# Shaping an antibody Fv against a Bacillus LexA-type protein

Our target is a LexA repressor DNA-binding domain-containing protein from Bacillus: MRKITERQFETLQVIENYINEKGFAPTYRELMNMLGLTSPSTVKGLLDALKRKEYVTWEAGSPRTLKVIK

Our starting Fv, with heavy (H:) and light (L:) chains each numbered sequentially, is: VH: QVQLVQSGGGVVQPRRSLRLSCAASGFTFSDYSMHWVRQAPGKGLEWVAVIFLAGRNKYYADSVKGRFTVSRDNSKNTLYLQMNSLRAEDTSVYYCARGYSPDGEVDYYVGNLDTWGQGTLVTVSS VL: QPVLTQPPSASGSPGQRVTISCSGSSSFSGRVEFNWYQQLPGTAPKLLIYSNNKRPSGVPDRFSGSKSGTSASLAISGLQSEDEAVYYCAAADGILSATIVFGGGTKLTVL

In silico complex, binder last:
Amino acid sequence: MRKITERQFETLQVIENYINEKGFAPTYRELMNMLGLTSPSTVKGLLDALKRKEYVTWEAGSPRTLKVIK
Amino acid sequence: QVQLVQSGGGVVQPRRSLRLSCAASGFTFSDYSMHWVRQAPGKGLEWVAVIFLAGRNKYYADSVKGRFTVSRDNSKNTLYLQMNSLRAEDTSVYYCARGYSPDGEVDYYVGNLDTWGQGTLVTVSS
Amino acid sequence: QPVLTQPPSASGSPGQRVTISCSGSSSFSGRVEFNWYQQLPGTAPKLLIYSNNKRPSGVPDRFSGSKSGTSASLAISGLQSEDEAVYYCAAADGILSATIVFGGGTKLTVL
């Protein structure tokens, strides 16, 4: 019901798959590599958009706290 | 104007390999997920694979995992399917398709296949 | 394993309204969204309905889709001979899934 772009959808899938496989959240650098992006600001923009749409949350300054809201 | 033109099919013996190509035009190829869907003669559609925008995220049907590899070359606007260890049950018309919502946005679900190639027959027979 | 079940065939006369059902197995979420594809004889499939009930540009409004829970229905009003085709419903196999499940297809005959 909260509409997202296909790139935002890909980002959610990558996060969820990583957490399901590893048991913990990816870092920004791991996420950047898995999405094939070369700019950290692009990854931050994707995560900020998804947070505004209430698809993800995290604790600022705490690594590996990214979660998908279901 | 949006077009997907396929090539690379043919008749091949079991356990051999074949590579399919799907050339895209009329849109910014790197902005879209791309899919492969197959149809055995006289049968229904079976989803095979998807590859996302940068070519890093890929998913496969269980029936082809470990044997098929989807790839893309965004500089050539071309989607590929490498089919290894082919079996008789892989005999199908193979379609490439573009993943895109006509609204430009989706809700938890992705897989609108809005543009399809013409299909390429792959026959695996002894 | 998520499954979409369609009747194998349907028929109607020109001018009539026909419906094609699509039943999702219990593993589908109630938030599932359905697409419909039309495959005319000897051609590639064409997206007919997306997001349960939306039509891409160029699809006439006599085609309509609906959803109830994990089931979908395609309705064709004012049936025409060119509507003779196989119709497939489709959905992702789970929430945030990239994998697509197709129904078995319904062959529509226009009498």
């Amino acid at each position: 019901m909260r509409k997202i772009t296909e790139r935002q959808f890909e980002t959610l899938q990558v996060i969820e798959n990583y957490i399901n496989e590893k048991g913990f959240a990816p870092t920004y650098r791991e996420l950047m590599n898995m999405l094939g992006l070369t700019s950290p600001s692009t990854v931050k923009g994707l995560l900020d958009a998804l947070k505004r749409k209430e698809y993800v949350t995290w604790e600022a300054g705490s690594p590996r706290t990214l979660k998908v809201i279901k | 104007q949006v077009q997907l033109v396929q090539s690379g099919g043919g008749v091949v013996q079991p356990r051999r390999s074949l590579r399919l190509s799907c050339a895209a035009s009329g849109f910014t190829f790197s902005d879209y997920s791309m899919h492969w869907v197959r149809q055995a003669p006289g049968k229904g559609l079976e989803w095979v694979a998807v590859i996302f925008l940068a070519g890093r995220n890929k998913y496969y049907a269980d029936s082809v995992k470990g044997r098929f590899t989807v790839s893309r070359d965004n500089s050539k606007n071309t989607l590929y399917l490498q089919m290894n260890s082919l079996r008789a049950e892989d005999t199908s018309v193979y379609y490439c398709a573009r993943g895109y919502s006509p609204d430009g946005e989706v809700d938890y679900y992705v897989g609108n296949l809005d543009t399809w190639g013409q299909g390429t027959l792959v026959t695996v027979s002894s | 394993q998520p499954v979409l079940t369609q009747p194998p065939s349907a028929s109607g006369s020109p001018g009539q309204r026909v419906t094609i059902s699509c039943s999702g197995s219990s593993s589908f979420s109630g938030r599932v969204e359905f697409n419909w594809y039309q495959q005319l004889p000897g051609t590639a499939p064409k997206l007919l309905i997306y997001s349960n009930n939306k039509r891409p540009s160029g699809v006439p409004d006599r085609f309509s889709g609906s959803k109830s829970g994990t089931s979908a229905s395609l309705a064709i009003s004012g049936l025409q001979s060119e509507d003779e085709a196989v119709y497939y419903c489709a959905a992702a196999d789970g929430i945030l899934s990239a994998t697509i499940v197709f129904g078995g297809g319904t062959k529509l005959t226009v009498l």

None of these binders has been made or tested, so every structure and binding effect is a prediction.

## Step 1: L:L96I and L:S97N

We begin with L:L96I and L:S97N. L:Leu96 rests against the target's Phe9 and Leu12, and its backbone hydrogen-bonds to Gln13; unprefixed residues always belong to the target. L:Ser97 grazes Phe9 and Gln13.

The variant's predicted grip loosens sharply. No reliable pose emerges, so we can only suspect that this patch prefers leucine's shape.

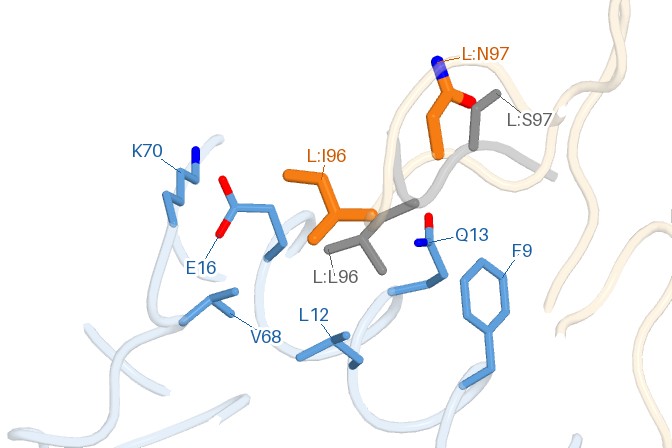
L:L96I and L:S97N near Phe9, Leu12 and Gln13, with old side chains gray, new ones orange and target residues blue. Each close-up shows one of several predicted models, with close polar atoms joined by dashes; the text counts only contacts that most of the models share.

## Step 2: H:N57R and H:Y109G

In CDR-H2, H:Asn57 hydrogen-bonds to Glu10 and the backbone of Met34. In CDR-H3, H:Tyr109 brushes Phe9.

In terms of predicted binding, these changes make the binder far inferior to the incumbent, our best design so far. Its placement becomes uncertain. Arginine may not fit where a short amide does, or glycine may slacken CDR-H3.

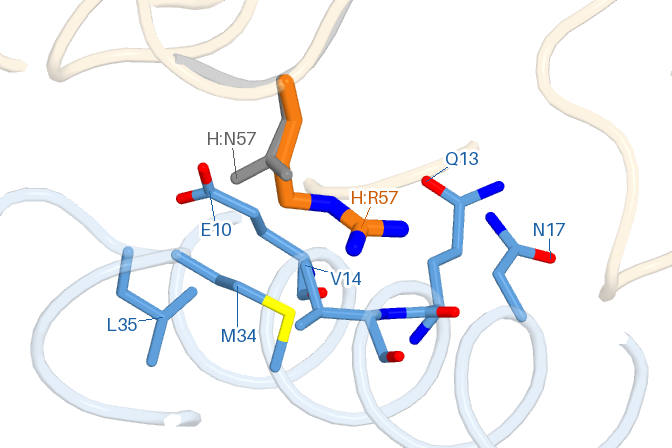
H:N57R, laid onto the earlier pose, near Glu10 and Met34.

## Step 3: H:S101T and L:S97Y

Now consider two marginal serines. H:Ser101 in CDR-H3 just reaches Glu6, and L:Ser97 in CDR-L3 skims Phe9 and Gln13.

The direction of predicted binding is steeply downward. We get no trustworthy complex, and such faint original contacts do not explain why.

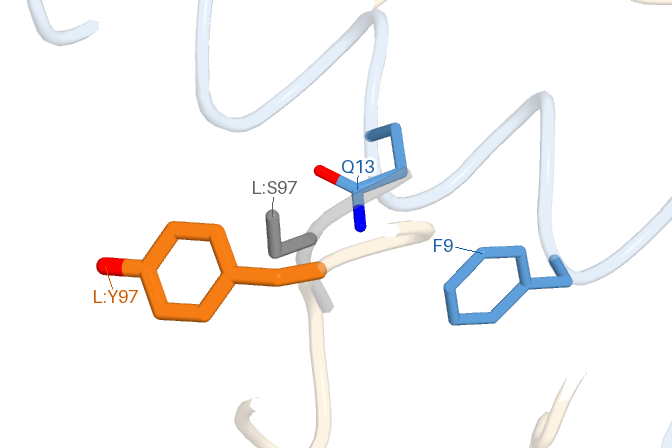
L:S97Y beside Phe9 and Gln13.

## Step 4: H:E105T and H:Y109F

Both changes fall in CDR-H3, where H:Glu105 leans on Lys3 and H:Tyr109 lightly meets Phe9.

According to the prediction, the pair makes the binder better at holding the target, and we carry both forward. The new residues keep those same contacts. Elsewhere, H:Phe52 and H:Tyr59 settle against Gln13, and H:Val106 against Phe9. The benefit may come from this reseating, though we cannot assign it to either change.

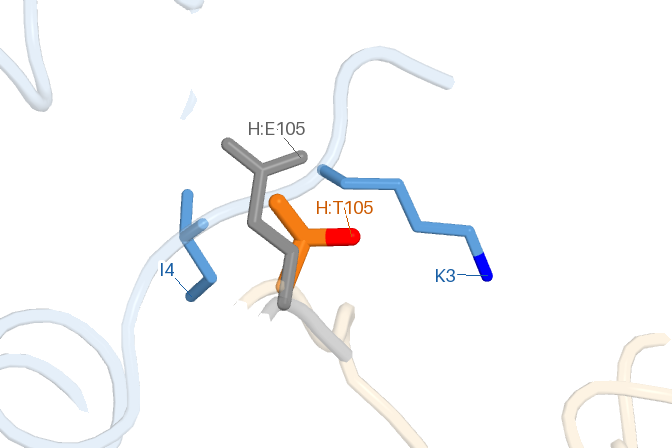
H:E105T beside Lys3 and Ile4.

## Step 5: L:L96Y and L:S97L

In this incumbent, L:Leu96 covers Phe9, Leu12 and Glu16, with its backbone bonded to Gln13. L:Ser97 remains at the fringe of Phe9 and Gln13.

The modelled grip loosens. L:Leu97 takes over Phe9, Leu12 and the backbone bond, while L:Tyr96 makes only glancing contact. Across the site, H:Arg56 and H:Tyr59 lose hydrogen bonds to the Asn33 backbone and Asn17. Notice that the patch still gets a leucine, but supplying it from one position along seems to disturb the heavy chain.

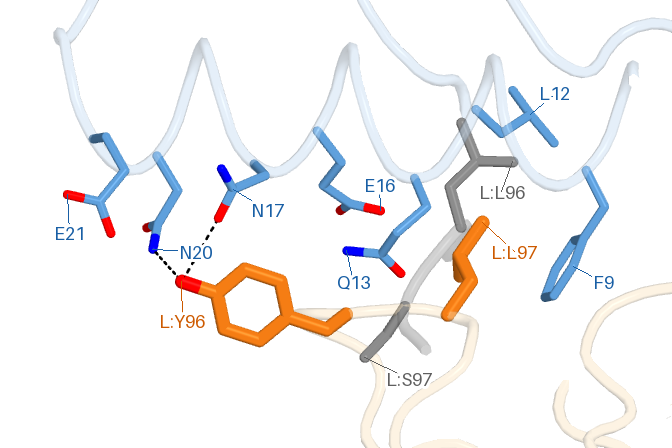
L:L96Y and L:S97L near Phe9, Leu12 and Gln13, with the old binder laid onto the new pose.

## Step 6: H:F52L and H:L53Y

Back in CDR-H2, H:Phe52 lies across Phe9, Glu10 and Gln13, and H:Leu53 sits against Arg7.

For binding, the variant is expected to be far inferior to the incumbent. It finds no dependable pose. Perhaps the helix needs a flat ring at 52, or tyrosine crowds position 53.

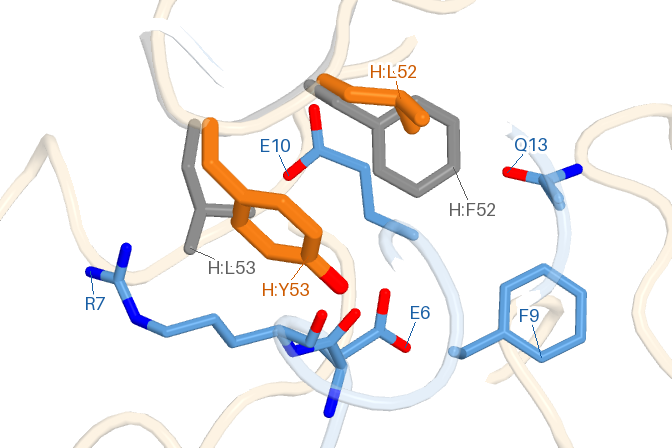
H:F52L and H:L53Y, laid onto the earlier pose, near Arg7, Phe9 and Glu10.

## Step 7: H:F52Y and H:V106I

Again H:Phe52 starts on Phe9, Glu10 and Gln13. In CDR-H3, H:Val106 touches Ile4 and Phe9 and shares a backbone hydrogen bond with Ile4.

Predicted binding moves upward, and both changes join the incumbent. H:Tyr52 gives up Phe9 but hydrogen-bonds to Gln13, while H:Ile106 keeps valine's contacts and adds Glu6. H:Asp107 also reaches Tyr55, and H:Tyr108 reaches Lys70. A hydroxyl facing an amide and a little extra packing could each contribute.

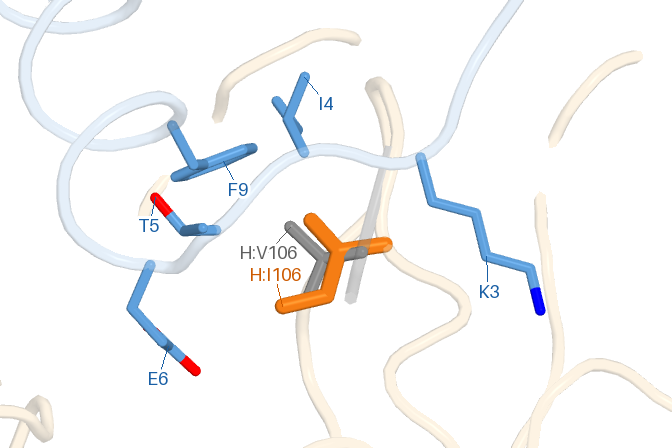
H:V106I among Ile4, Glu6 and Phe9.

## Step 8: H:L53I and H:A54L

These CDR-H2 neighbors face different parts of the target: H:Leu53 meets helical Arg7, and H:Ala54 meets Gly36 in a loop.

The prediction makes this binder much worse at holding the target. Without a credible pose we can only infer that leucine is too large opposite Gly36, or that isoleucine branches awkwardly at 53.

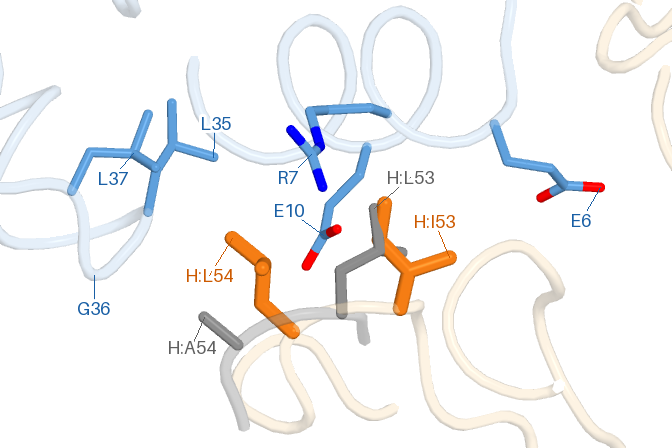
H:L53I and H:A54L near Arg7 and Gly36.

## Step 9: H:Y52R and H:L53R

H:Tyr52 rests on Glu10 and Gln13, hydrogen-bonding to the latter, while H:Leu53 lies along Arg7.

The computed grip loosens drastically, with no settled pose. Despite the nearby glutamate, losing the ring and placing positive charge beside Arg7 are both plausible costs.

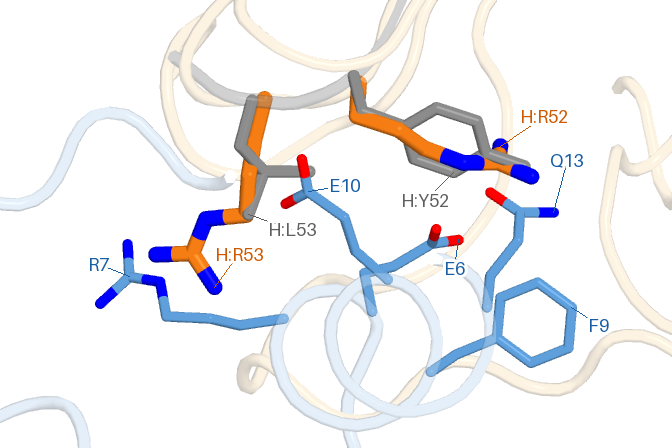
H:Y52R and H:L53R, laid onto the earlier pose, near Arg7, Glu10 and Gln13.

## Step 10: H:Y59F and L:A98I

H:Tyr59 in CDR-H2 presses on Gln13 and hydrogen-bonds to Asn17. L:Ala98 in CDR-L3 scarcely reaches Gln13.

In terms of modelled binding, the pair is far inferior to the incumbent, and its pose is unresolved. The missing hydroxyl probably forfeits the Asn17 bond, although isoleucine could also crowd Gln13.

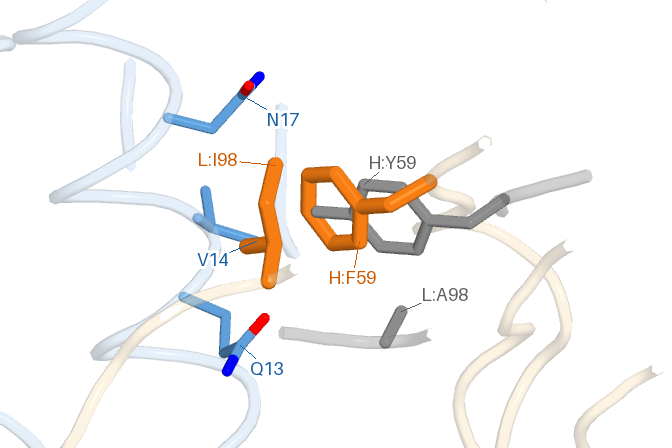
H:Y59F and L:A98I near Gln13 and Asn17.

## Step 11: H:G104P and H:V110L

Within CDR-H3, H:Gly104 brushes Ile4, and H:Val110 sits on Phe9.

The direction for computed binding is sharply downward. H:Pro104 meets Ile4 and H:Phe109 meets Phe9, but H:Leu110 has no lasting contact. H:Thr105 leaves Lys3, and H:Ile106 loses both its packing and its backbone bond with Ile4. Proline's rigidity may keep the loop from pairing with the target's backbone.

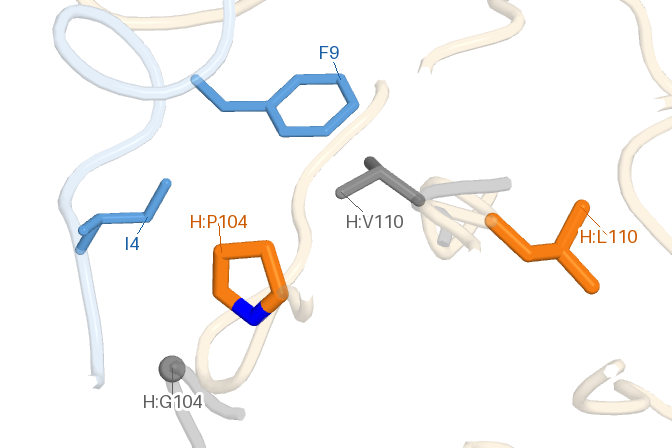
H:G104P and H:V110L near Ile4 and Phe9, with the old binder laid onto the new pose.

## Step 12: H:N57M and H:Y108N

By now H:Asn57 contacts Glu10 and Val14 and hydrogen-bonds to Gln13. H:Tyr108 in CDR-H3 spans Met1, Tyr55 and Lys70 and bonds to the Ile69 backbone.

According to the prediction, the binder becomes much worse at holding the target. No convincing complex forms. Methionine lacks the bonding amide and asparagine lacks tyrosine's reach, so either could be responsible.

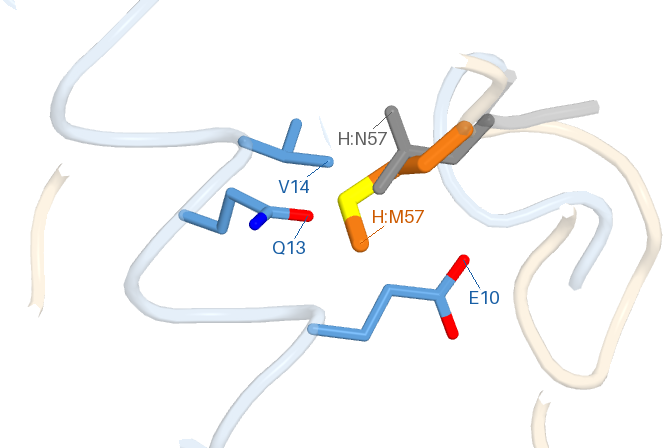
H:N57M, laid onto the earlier pose, near Glu10, Gln13 and Val14.

## Step 13: H:S33D and L:S97R

H:Ser33 in CDR-H1 currently just skims Glu6, as L:Ser97 does Phe9 and Gln13.

The expected grip loosens greatly, and the binder cannot be placed with confidence. Aspartate may repel Glu6, or arginine may be too bulky at 97.

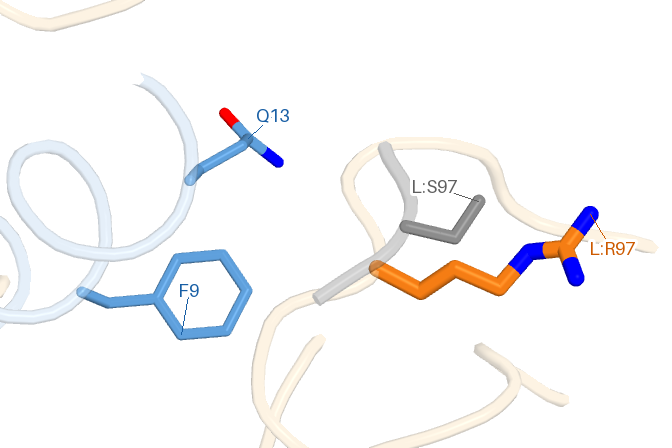
L:S97R, laid onto the earlier pose, beside Phe9 and Gln13.

## Step 14: H:S101F and L:E33Y

Here we change two residues with no consistent target contact in the incumbent: H:Ser101 in CDR-H3 and L:Glu33 in CDR-L1.

In predicted binding, this variant is superior, and it becomes the incumbent. H:Phe101 nestles against Thr5, Glu6 and Phe9, while L:Tyr33 finds no steady partner. H:Tyr52 and H:Leu53 gain Glu6, and H:Asp103 gains Lys3 as H:Thr105 releases it. H:Ile106 leaves Ile4, whose backbone now pairs with H:Gly104. The new heavy-chain ring plausibly fills unused space, but we cannot exclude help from the light-chain change.

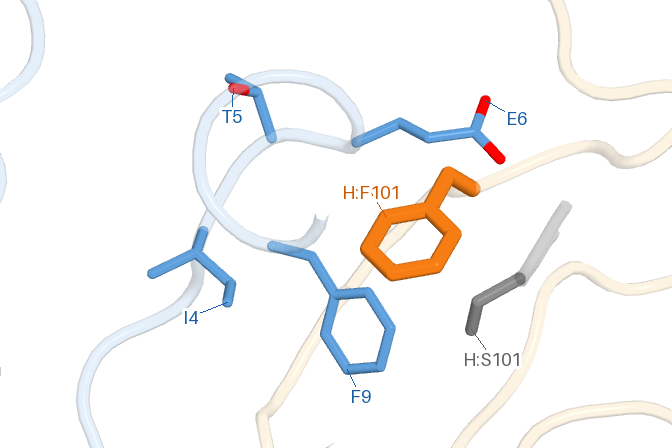
H:S101F among Thr5, Glu6 and Phe9.

## Step 15: H:A54W and H:I106V

H:Ala54 still faces Gly36, whereas H:Ile106 now lies against Met1, Tyr55 and Lys70.

Modelled binding heads far downward. H:Trp54 spreads over Arg7, Leu35, Gly36 and Leu37, H:Val106 returns to Ile4, and H:Asp31 forms a salt bridge with Arg7. However, H:Asp103 loses its salt bridge with Lys3, and H:Tyr52 leaves Glu6. The added contacts apparently do not repay that disruption.

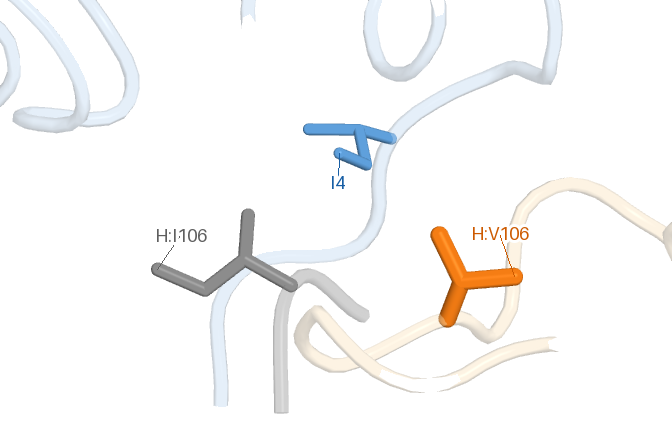
H:I106V beside Ile4, with the old binder laid onto the new pose.

## Step 16: H:I106L and H:F109L

H:Ile106 again starts on Met1, Tyr55 and Lys70, with H:Phe109 grazing Phe9.

The prediction leaves this binder far worse at holding the target. H:Leu106 contacts Phe9, Leu12 and Tyr55, H:Leu109 takes Ile4, and H:Phe101 loses Thr5. Even conservative hydrophobic changes seem able to rearrange this loop unfavorably.

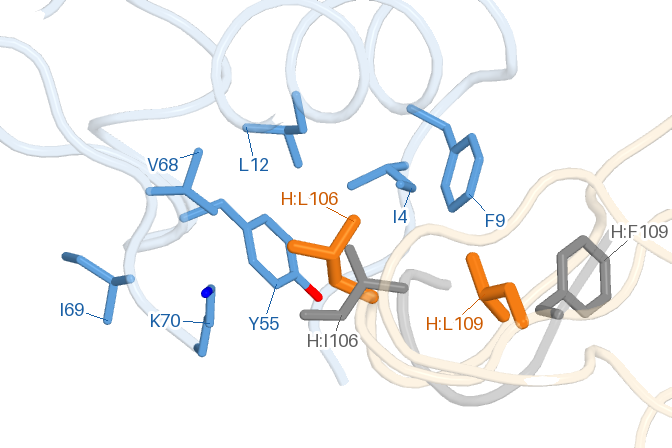
H:I106L and H:F109L near Ile4, Phe9, Leu12 and Tyr55.

## Step 17: H:G104L and L:R31Y

H:Gly104 holds the backbone bond to Ile4, and L:Arg31 in CDR-L1 lightly meets Met1 and Lys70.

The predicted grip loosens sharply. H:Leu104 keeps the bond and adds packing with Ile4, Glu6 and Phe9, but L:Tyr31 has no stable contact, and both H:Ile106 and L:Ile95 lose Lys70. Releasing that edge may outweigh the gain, though the contacts hardly explain so large a drop.

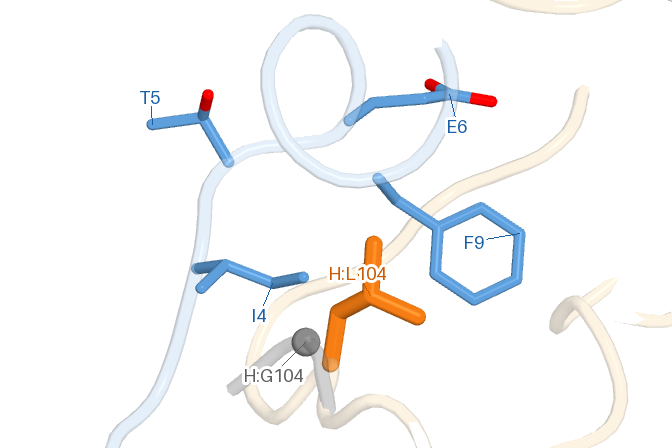
H:G104L among Ile4, Glu6 and Phe9.

## What this target wants

Our best design comes from step 14 and is predicted to bind far better than the start. It carries H:F52Y, H:S101F, H:E105T, H:V106I, H:Y109F and L:E33Y.

Its sequence is: VH: QVQLVQSGGGVVQPRRSLRLSCAASGFTFSDYSMHWVRQAPGKGLEWVAVIYLAGRNKYYADSVKGRFTVSRDNSKNTLYLQMNSLRAEDTSVYYCARGYFPDGTIDYFVGNLDTWGQGTLVTVSS VL: QPVLTQPPSASGSPGQRVTISCSGSSSFSGRVYFNWYQQLPGTAPKLLIYSNNKRPSGVPDRFSGSKSGTSASLAISGLQSEDEAVYYCAAADGILSATIVFGGGTKLTVL

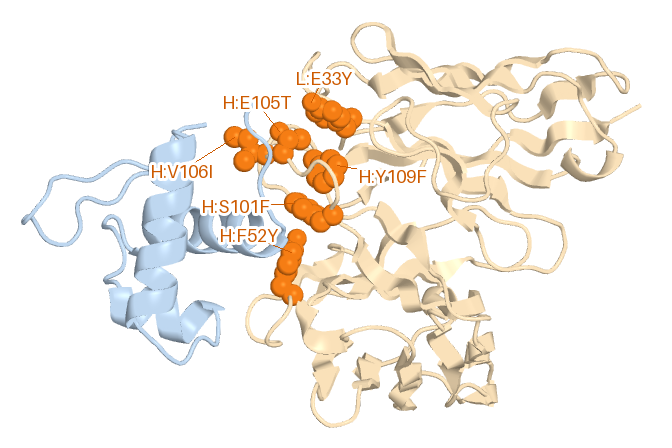
The final complex, with the target pale blue, the binder pale orange and side chains that differ from the start as orange spheres.

Every change comes paired, so our lessons about single positions are inferences. Along the helix from Glu6 to Asn17, the predictions favor rings at H:Tyr52, H:Tyr59 and H:Phe101, with the tyrosines also offering hydrogen bonds. They favor small polar partners at H:Ser33 and H:Asn57, and aliphatic packing from H:Leu53 on Arg7 and L:Leu96 on Phe9 and Leu12.

At the target's two ends, they favor an acidic H:Asp103 for Lys3, a CDR-H3 backbone bond to Ile4, and hydrophobic H:Ile106 and L:Ile95 against Lys70.

They disfavor pairs that introduce charge at heavy-chain 33, 52, 53 or 57, add bulk at H:Ala54, H:Gly104 or L:Ser97, or replace L:Leu96 or H:Ile106. Extra contact appears to help only when the rest of the interface can accommodate it.